Q: The target is Doc, the Death on curing toxin from Cyanophyceae: MSQVSWLESALSDIQRHIETLQKSAPDAVDEFAEVIIHAGNSLETFPKRYPVVRQNSVIRKMPVPFGKYGYCLYYVVSDDDVLILQVMHGRESSPY

The starting minibinder is: MSKFEERIEEMKEVFKKNGMSEKTIELFVKSIRKSPGGLSEEEAKEYYKKPKIKELIKKAQNQ

In silico complex, binder last:
Amino acid sequence: MSQVSWLESALSDIQRHIETLQKSAPDAVDEFAEVIIHAGNSLETFPKRYPVVRQNSVIRKMPVPFGKYGYCLYYVVSDDDVLILQVMHGRESSPY
Amino acid sequence: MSKFEERIEEMKEVFKKNGMSEKTIELFVKSIRKSPGGLSEEEAKEYYKKPKIKELIKKAQNQ
Repeated sequence: MSQVSWLESALSDIQRHIETLQKSAPDAVDEFAEVIIHAGNSLETFPKRYPVVRQNSVIRKMPVPFGKYGYCLYYVVSDDDVLILQVMHGRESSPY
Repeated sequence: MSKFEERIEEMKEVFKKNGMSEKTIELFVKSIRKSPGGLSEEEAKEYYKKPKIKELIKKAQNQ
């Protein structure tokens, strides 16, 4: 079972998305937070099940269904460690 | 209060300000603090200082 950690950049992304959702879909704030945390924690098991963003990259991308466009978790795996780097909305440009 | 705890409290205030329920805030914070084997908040802070973890972050940032 892998140890999942959230990098500061990922936490900052989550806050940014919460602030956006409060303005456009305030009733979705609780569900968004729960869905994102559950998705990240699920990487405790079989963390390499999602593909790398491109050949020879170490960065993996996990799609998270939510709303029309969803979100993606960008993360890396080394031995028993999973590090979540970014949380991006489906309409945003990939940071990798 | 550690820098990690200060960050957690700051995040809780932002979530509260943006309409997140107290129950959901507690769930989120519990998950952020969670580590395999029940690491304490201080142990989680030390996790980011480990040379292996620092190297992994640096490698990912160079992608």

Where does it sit?

A: Its first two helices cover a helical target face, where hydrophobic L11, I14, I18 and I37 lie among acidic E8, D30 and E34. Its other two reach the target's strands around S5, D81 and L83. All structures and binding effects here are computed, not measured.

Q: What do F15M and Q63E do together?

A: Predicted affinity is lower. In helix 1, F15 rests against target Q15 and I18, while methionine only grazes I18. The terminal glutamate gains a salt bridge to target R54, but the two effects cannot be separated.

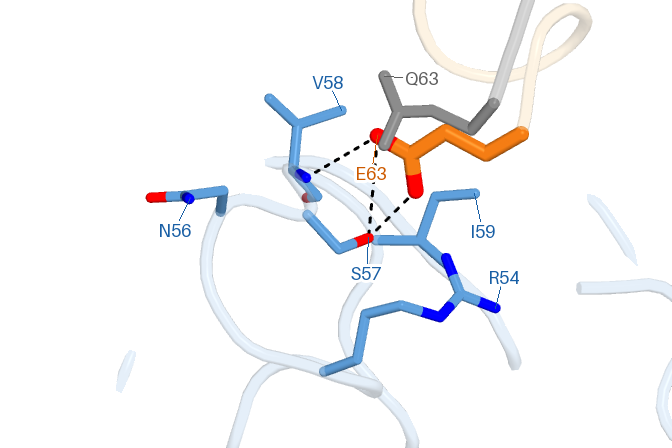
Q63E beside target R54, S57, V58 and I59, with the old side chain gray, the new orange and target residues blue. Dashes in these pictures mark polar contacts in a single prediction; the description keeps to bonds found in a majority of the models.

Q: And Y48F, in helix 3?

A: It is expected to enhance affinity and becomes the current lead. Without its hydroxyl, the ring loses a hydrogen bond to the target's W6 backbone and moves to target D81 and L83. Binder loop residues 36, 38 and 39 gain backbone hydrogen bonds, which may explain the benefit.

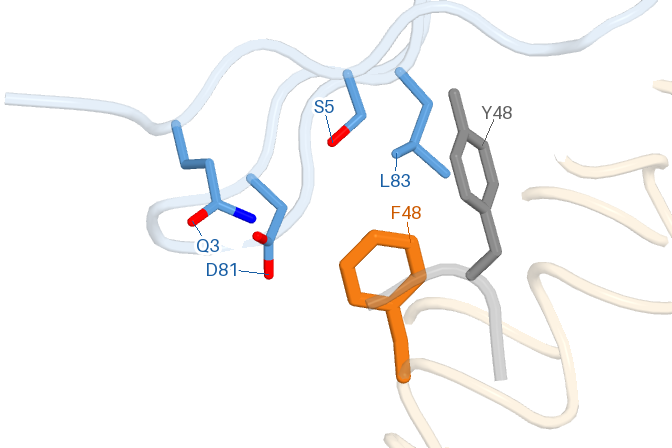
Y48F near target S5, D81 and L83, with the old binder overlaid on the new pose.

Q: What about F15L?

A: This variant is far inferior by the score. Leucine still meets target I18, as phenylalanine does, so hydrophobic character alone seems insufficient; the ring's size or shape may matter.

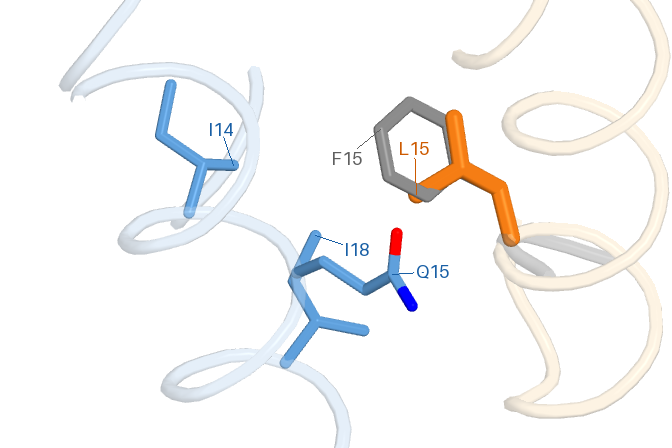
F15L with target I14, Q15 and I18.

Q: How does the loop change L39Q fare?

A: Predicted affinity is higher, so it joins Y48F in the current lead. The backbone hydrogen bond to target E8 disappears, and glutamine finds no lasting partner. The gain may be indirect: binder F15 picks up target I14 and Q15, and binder F28 reaches target L11.

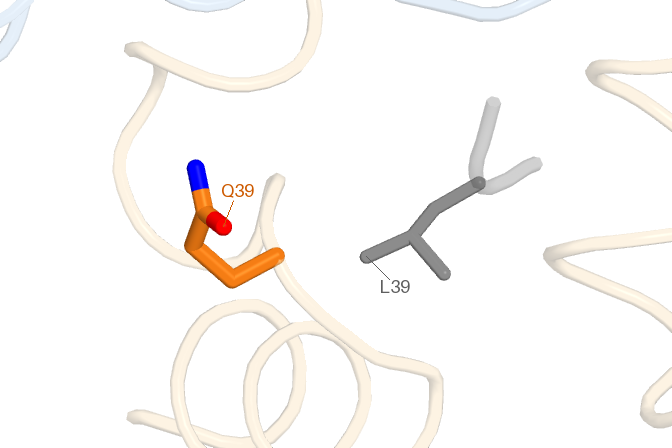
L39Q, with the old binder overlaid on the new pose and no target residue close enough to draw.

Q: What happens with M11F in helix 1?

A: It is expected to reduce affinity. Methionine spans target L11 and Q15, but phenylalanine keeps only L11, and binder R7 loses its hydrogen bond to Q15. A rigid ring may fit less well than a flexible chain.

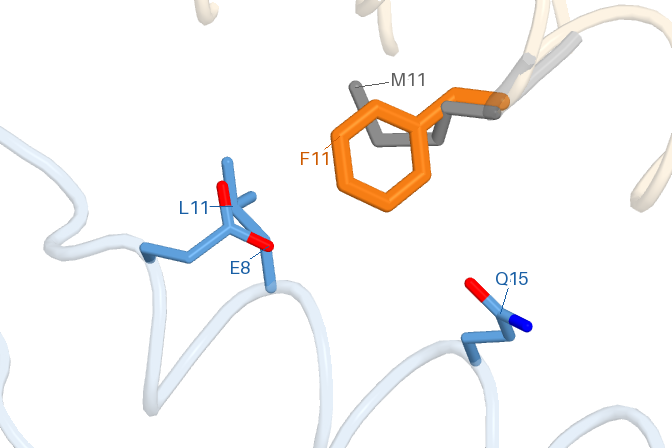
M11F with target E8, L11 and Q15.

Q: And M11T with K34E?

A: Predicted affinity is much lower. The short threonine loses target L11 and hardly reaches Q15. In helix 2, K34E replaces a salt bridge to target E44 with a like charge. Either loss could contribute.

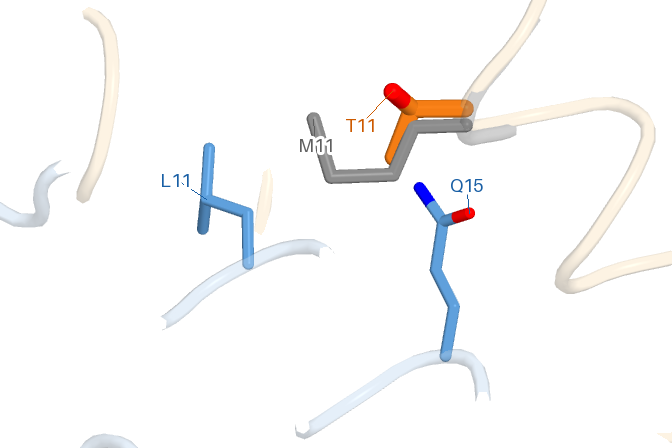
M11T with target L11 and Q15.

Q: What does F15D do?

A: It is expected to reduce affinity sharply. Phenylalanine covers target I14, Q15 and I18, whereas the variant cannot be placed reliably. Burying a charge against those isoleucines is probably costly.

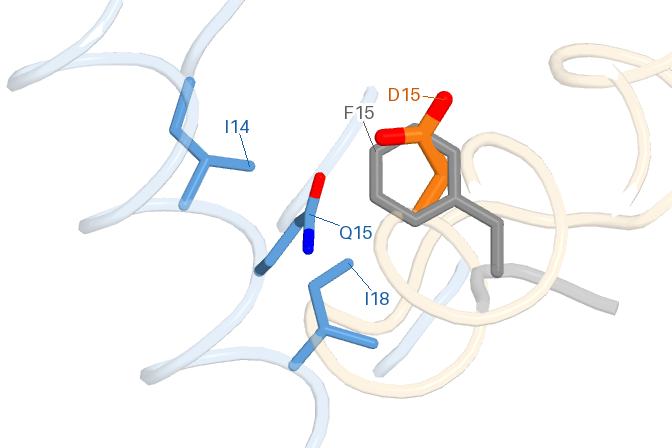
F15D overlaid on the earlier pose, near target I14, Q15 and I18.

Q: How about S31Q in helix 2?

A: Predicted affinity is about the same, and serine stays. Both side chains touch target I37 and hydrogen-bond to N41, so the extra length seems to add nothing.

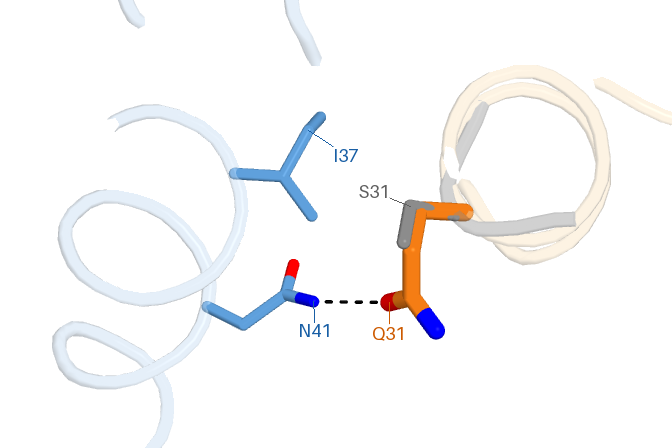
S31Q with target I37 and N41.

Q: And P36F, in the following loop?

A: By the score, it is far inferior. Proline sits against target Q3, while phenylalanine merely brushes Q3 and W6. Neighboring binder S35 switches hydrogen-bond partners, suggesting that proline helps shape the loop.

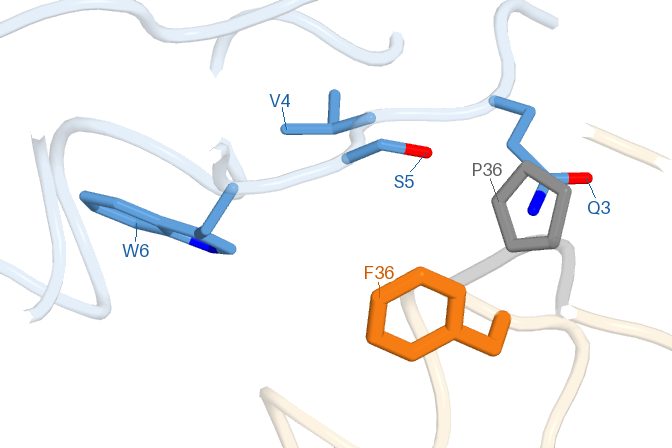
P36F with target Q3, V4, S5 and W6.

Q: What comes of R7Q in helix 1?

A: Predicted affinity is lower. Arginine forms a salt bridge with target E8 and a hydrogen bond with Q15. The shorter, neutral glutamine makes neither.

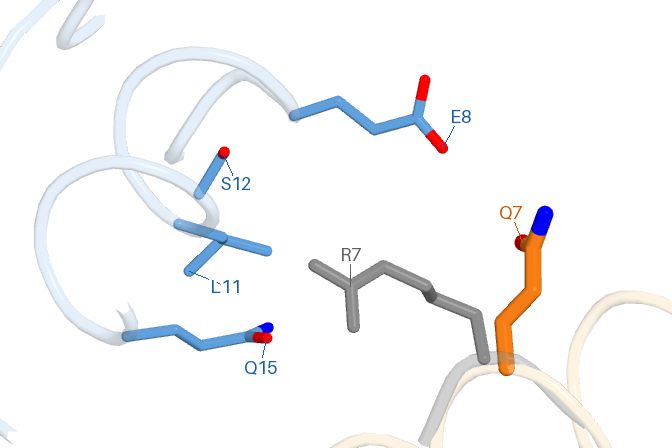
R7Q with target E8, L11, S12 and Q15.

Q: And R7H together with N18M?

A: The pair is expected to reduce affinity greatly. Histidine also loses both of arginine's polar links. At the helix's other end, methionine keeps asparagine's contacts with target I18 and E19 but drops Q22. Each change's share is unclear.

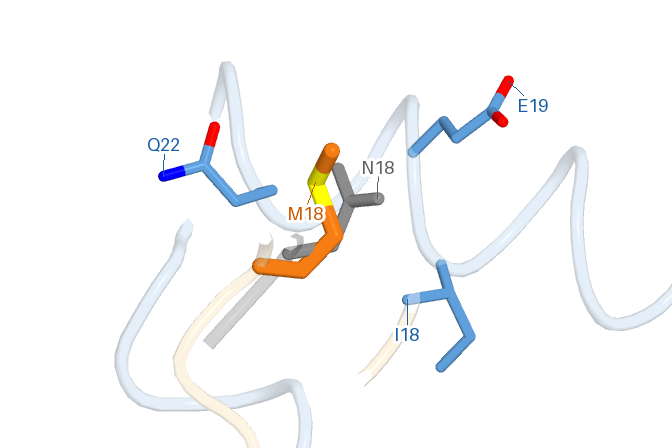
N18M with target I18, E19 and Q22.

Q: What about M20K with K34H?

A: This variant is far inferior by the score, and its placement is uncertain. Loop residue M20 normally nestles among target I18, V29 and A33, probably a poor home for a charge. Mostly neutral histidine may also forfeit the salt bridge to target E44.

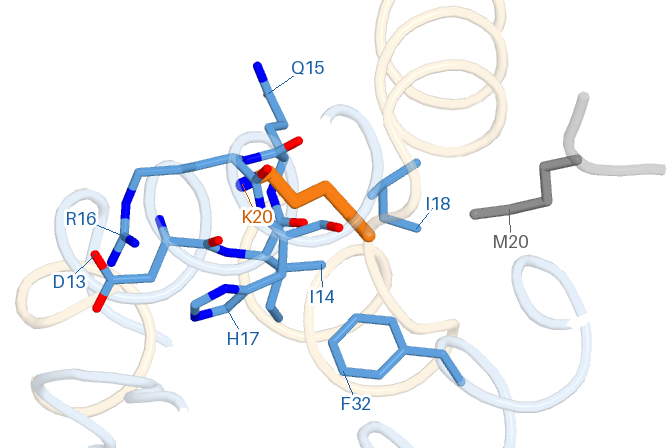
M20K overlaid on the earlier pose, with target residues including I14, H17, I18 and F32.

Q: In helix 4, what does A60L do?

A: Predicted affinity is much lower. Leucine keeps alanine's contacts with target I59 and L85 and adds V76. These contacts don't explain the drop, though crowding is possible.

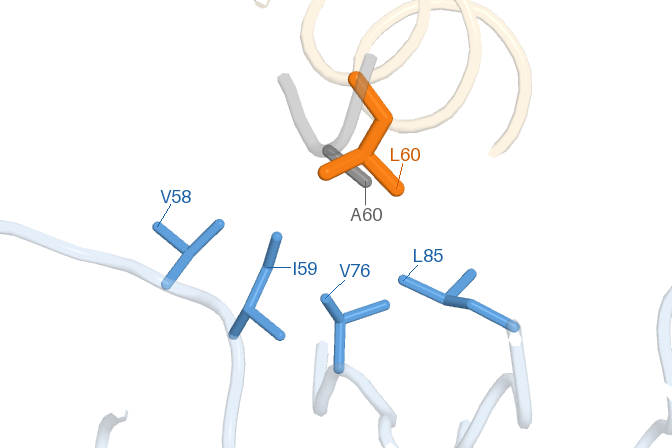
A60L with target V58, I59, V76 and L85.

Q: And K59W next door?

A: It is inferior by the score. Tryptophan lies against target V58, which lysine only skims, while binder Q63 loses its packing against target S57. The added bulk apparently doesn't pay.

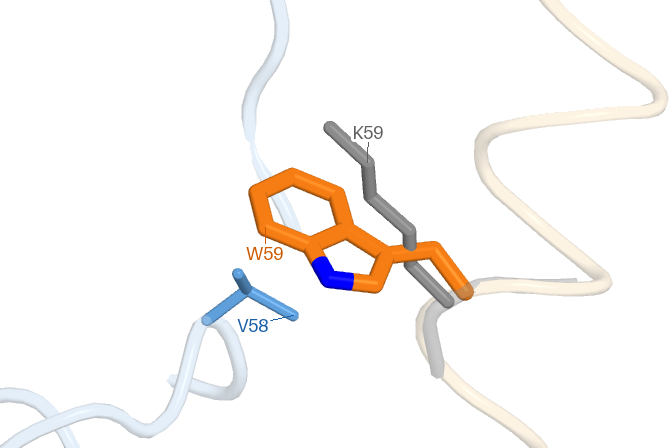
K59W with target V58.

Q: How do L56Y and K59L fare together?

A: They are expected to reduce affinity. Tyrosine keeps target V76 and S78 but trades V77 and L83 for V58, and the new leucine meets target I59. Losing the hydrophobic L83 contact may matter, though neither change is isolated.

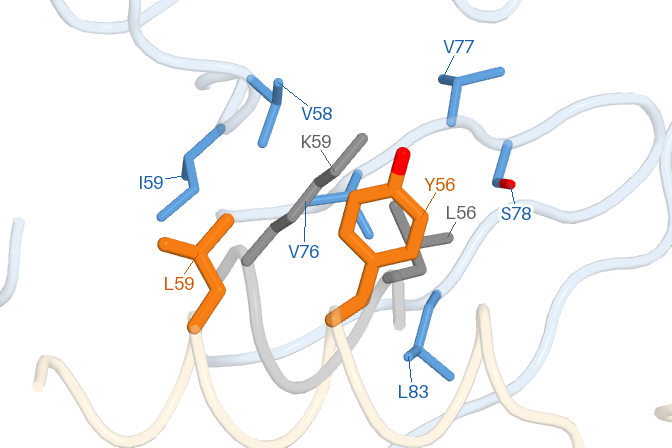
L56Y and K59L with target V58, I59, V76, V77, S78 and L83.

Q: What about L27R with S35G?

A: This variant is superior by the score and becomes the current lead. In helix 2, leucine scarcely reaches target E34, whereas arginine forms a salt bridge with it. Glycine gives up serine's hydrogen bond to the target's V4 backbone, while binder P36 gains one to target S5. Charge pairing, loop freedom or both could be responsible.

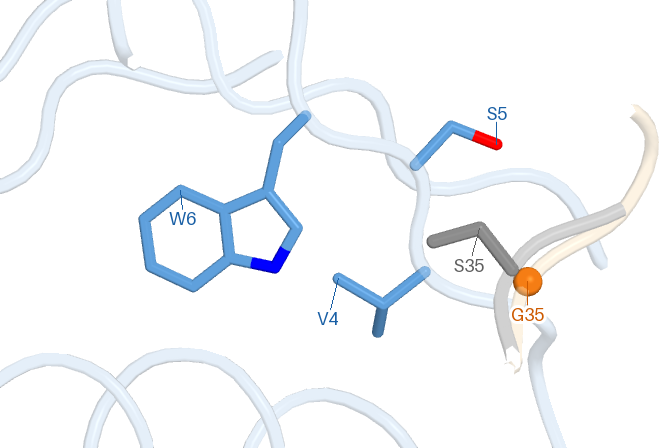
S35G with target V4, S5 and W6.

Q: And M20E with F48V?

A: Predicted affinity is far lower, with no dependable model of the complex. Glutamate would bring charge to methionine's hydrophobic patch, and valine may be too short for target L7, where F48 now rests.

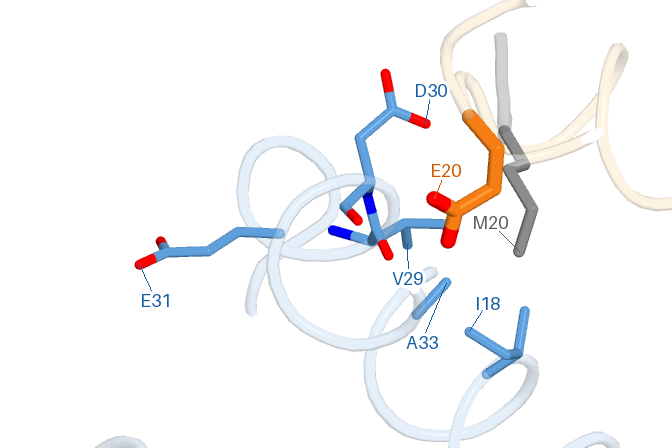
M20E overlaid on the earlier pose, near target I18, V29, D30 and A33.

Q: What does T24L do in helix 2?

A: It leaves predicted affinity essentially unchanged, so threonine stays. Leucine retains contact with target D30 and E34 and adds A33, perhaps offsetting the lost hydrogen bond to E34.

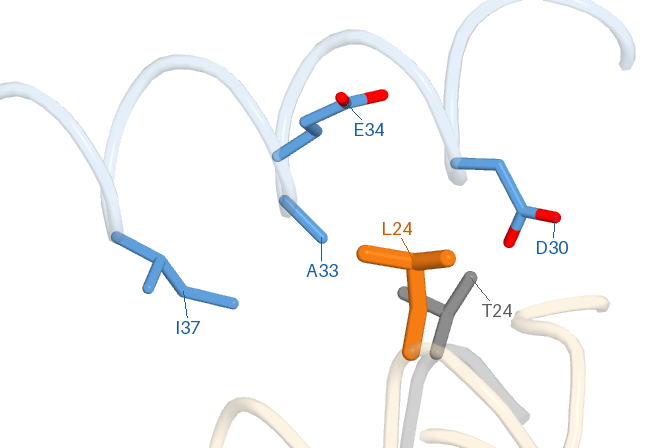
T24L with target D30, A33, E34 and I37.

Q: Which design is best overall?

A: The one carrying L27R, S35G, L39Q and Y48F, whose predicted affinity is far higher than the start's: MSKFEERIEEMKEVFKKNGMSEKTIERFVKSIRKGPGGQSEEEAKEYFKKPKIKELIKKAQNQ

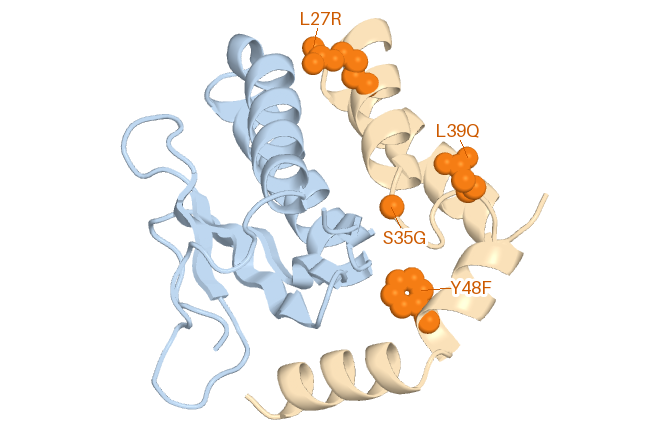
The final complex, with the target pale blue, the binder pale orange and side chains that differ from the start as orange spheres.

Q: So what does this target want from a binder?

A: On the helical face, the predictions favor a hydrophobic center: aromatic F15, flexible M11 and uncharged M20, alongside F28 and I32, which no variant tests. Around it, they favor positive R7, R27 and K34 opposite target E8, E34 and E44, although only R7 is varied alone.

Toward the strands, they favor proline at binder position 36, phenylalanine at 48, small alanine at 60 and probably leucine at 56. Positions 24 and 31 show some tolerance. The predictions argue against charge in the hydrophobic center, removing salt bridges at its rim, and enlarging helix 4 side chains, even when that adds a contact.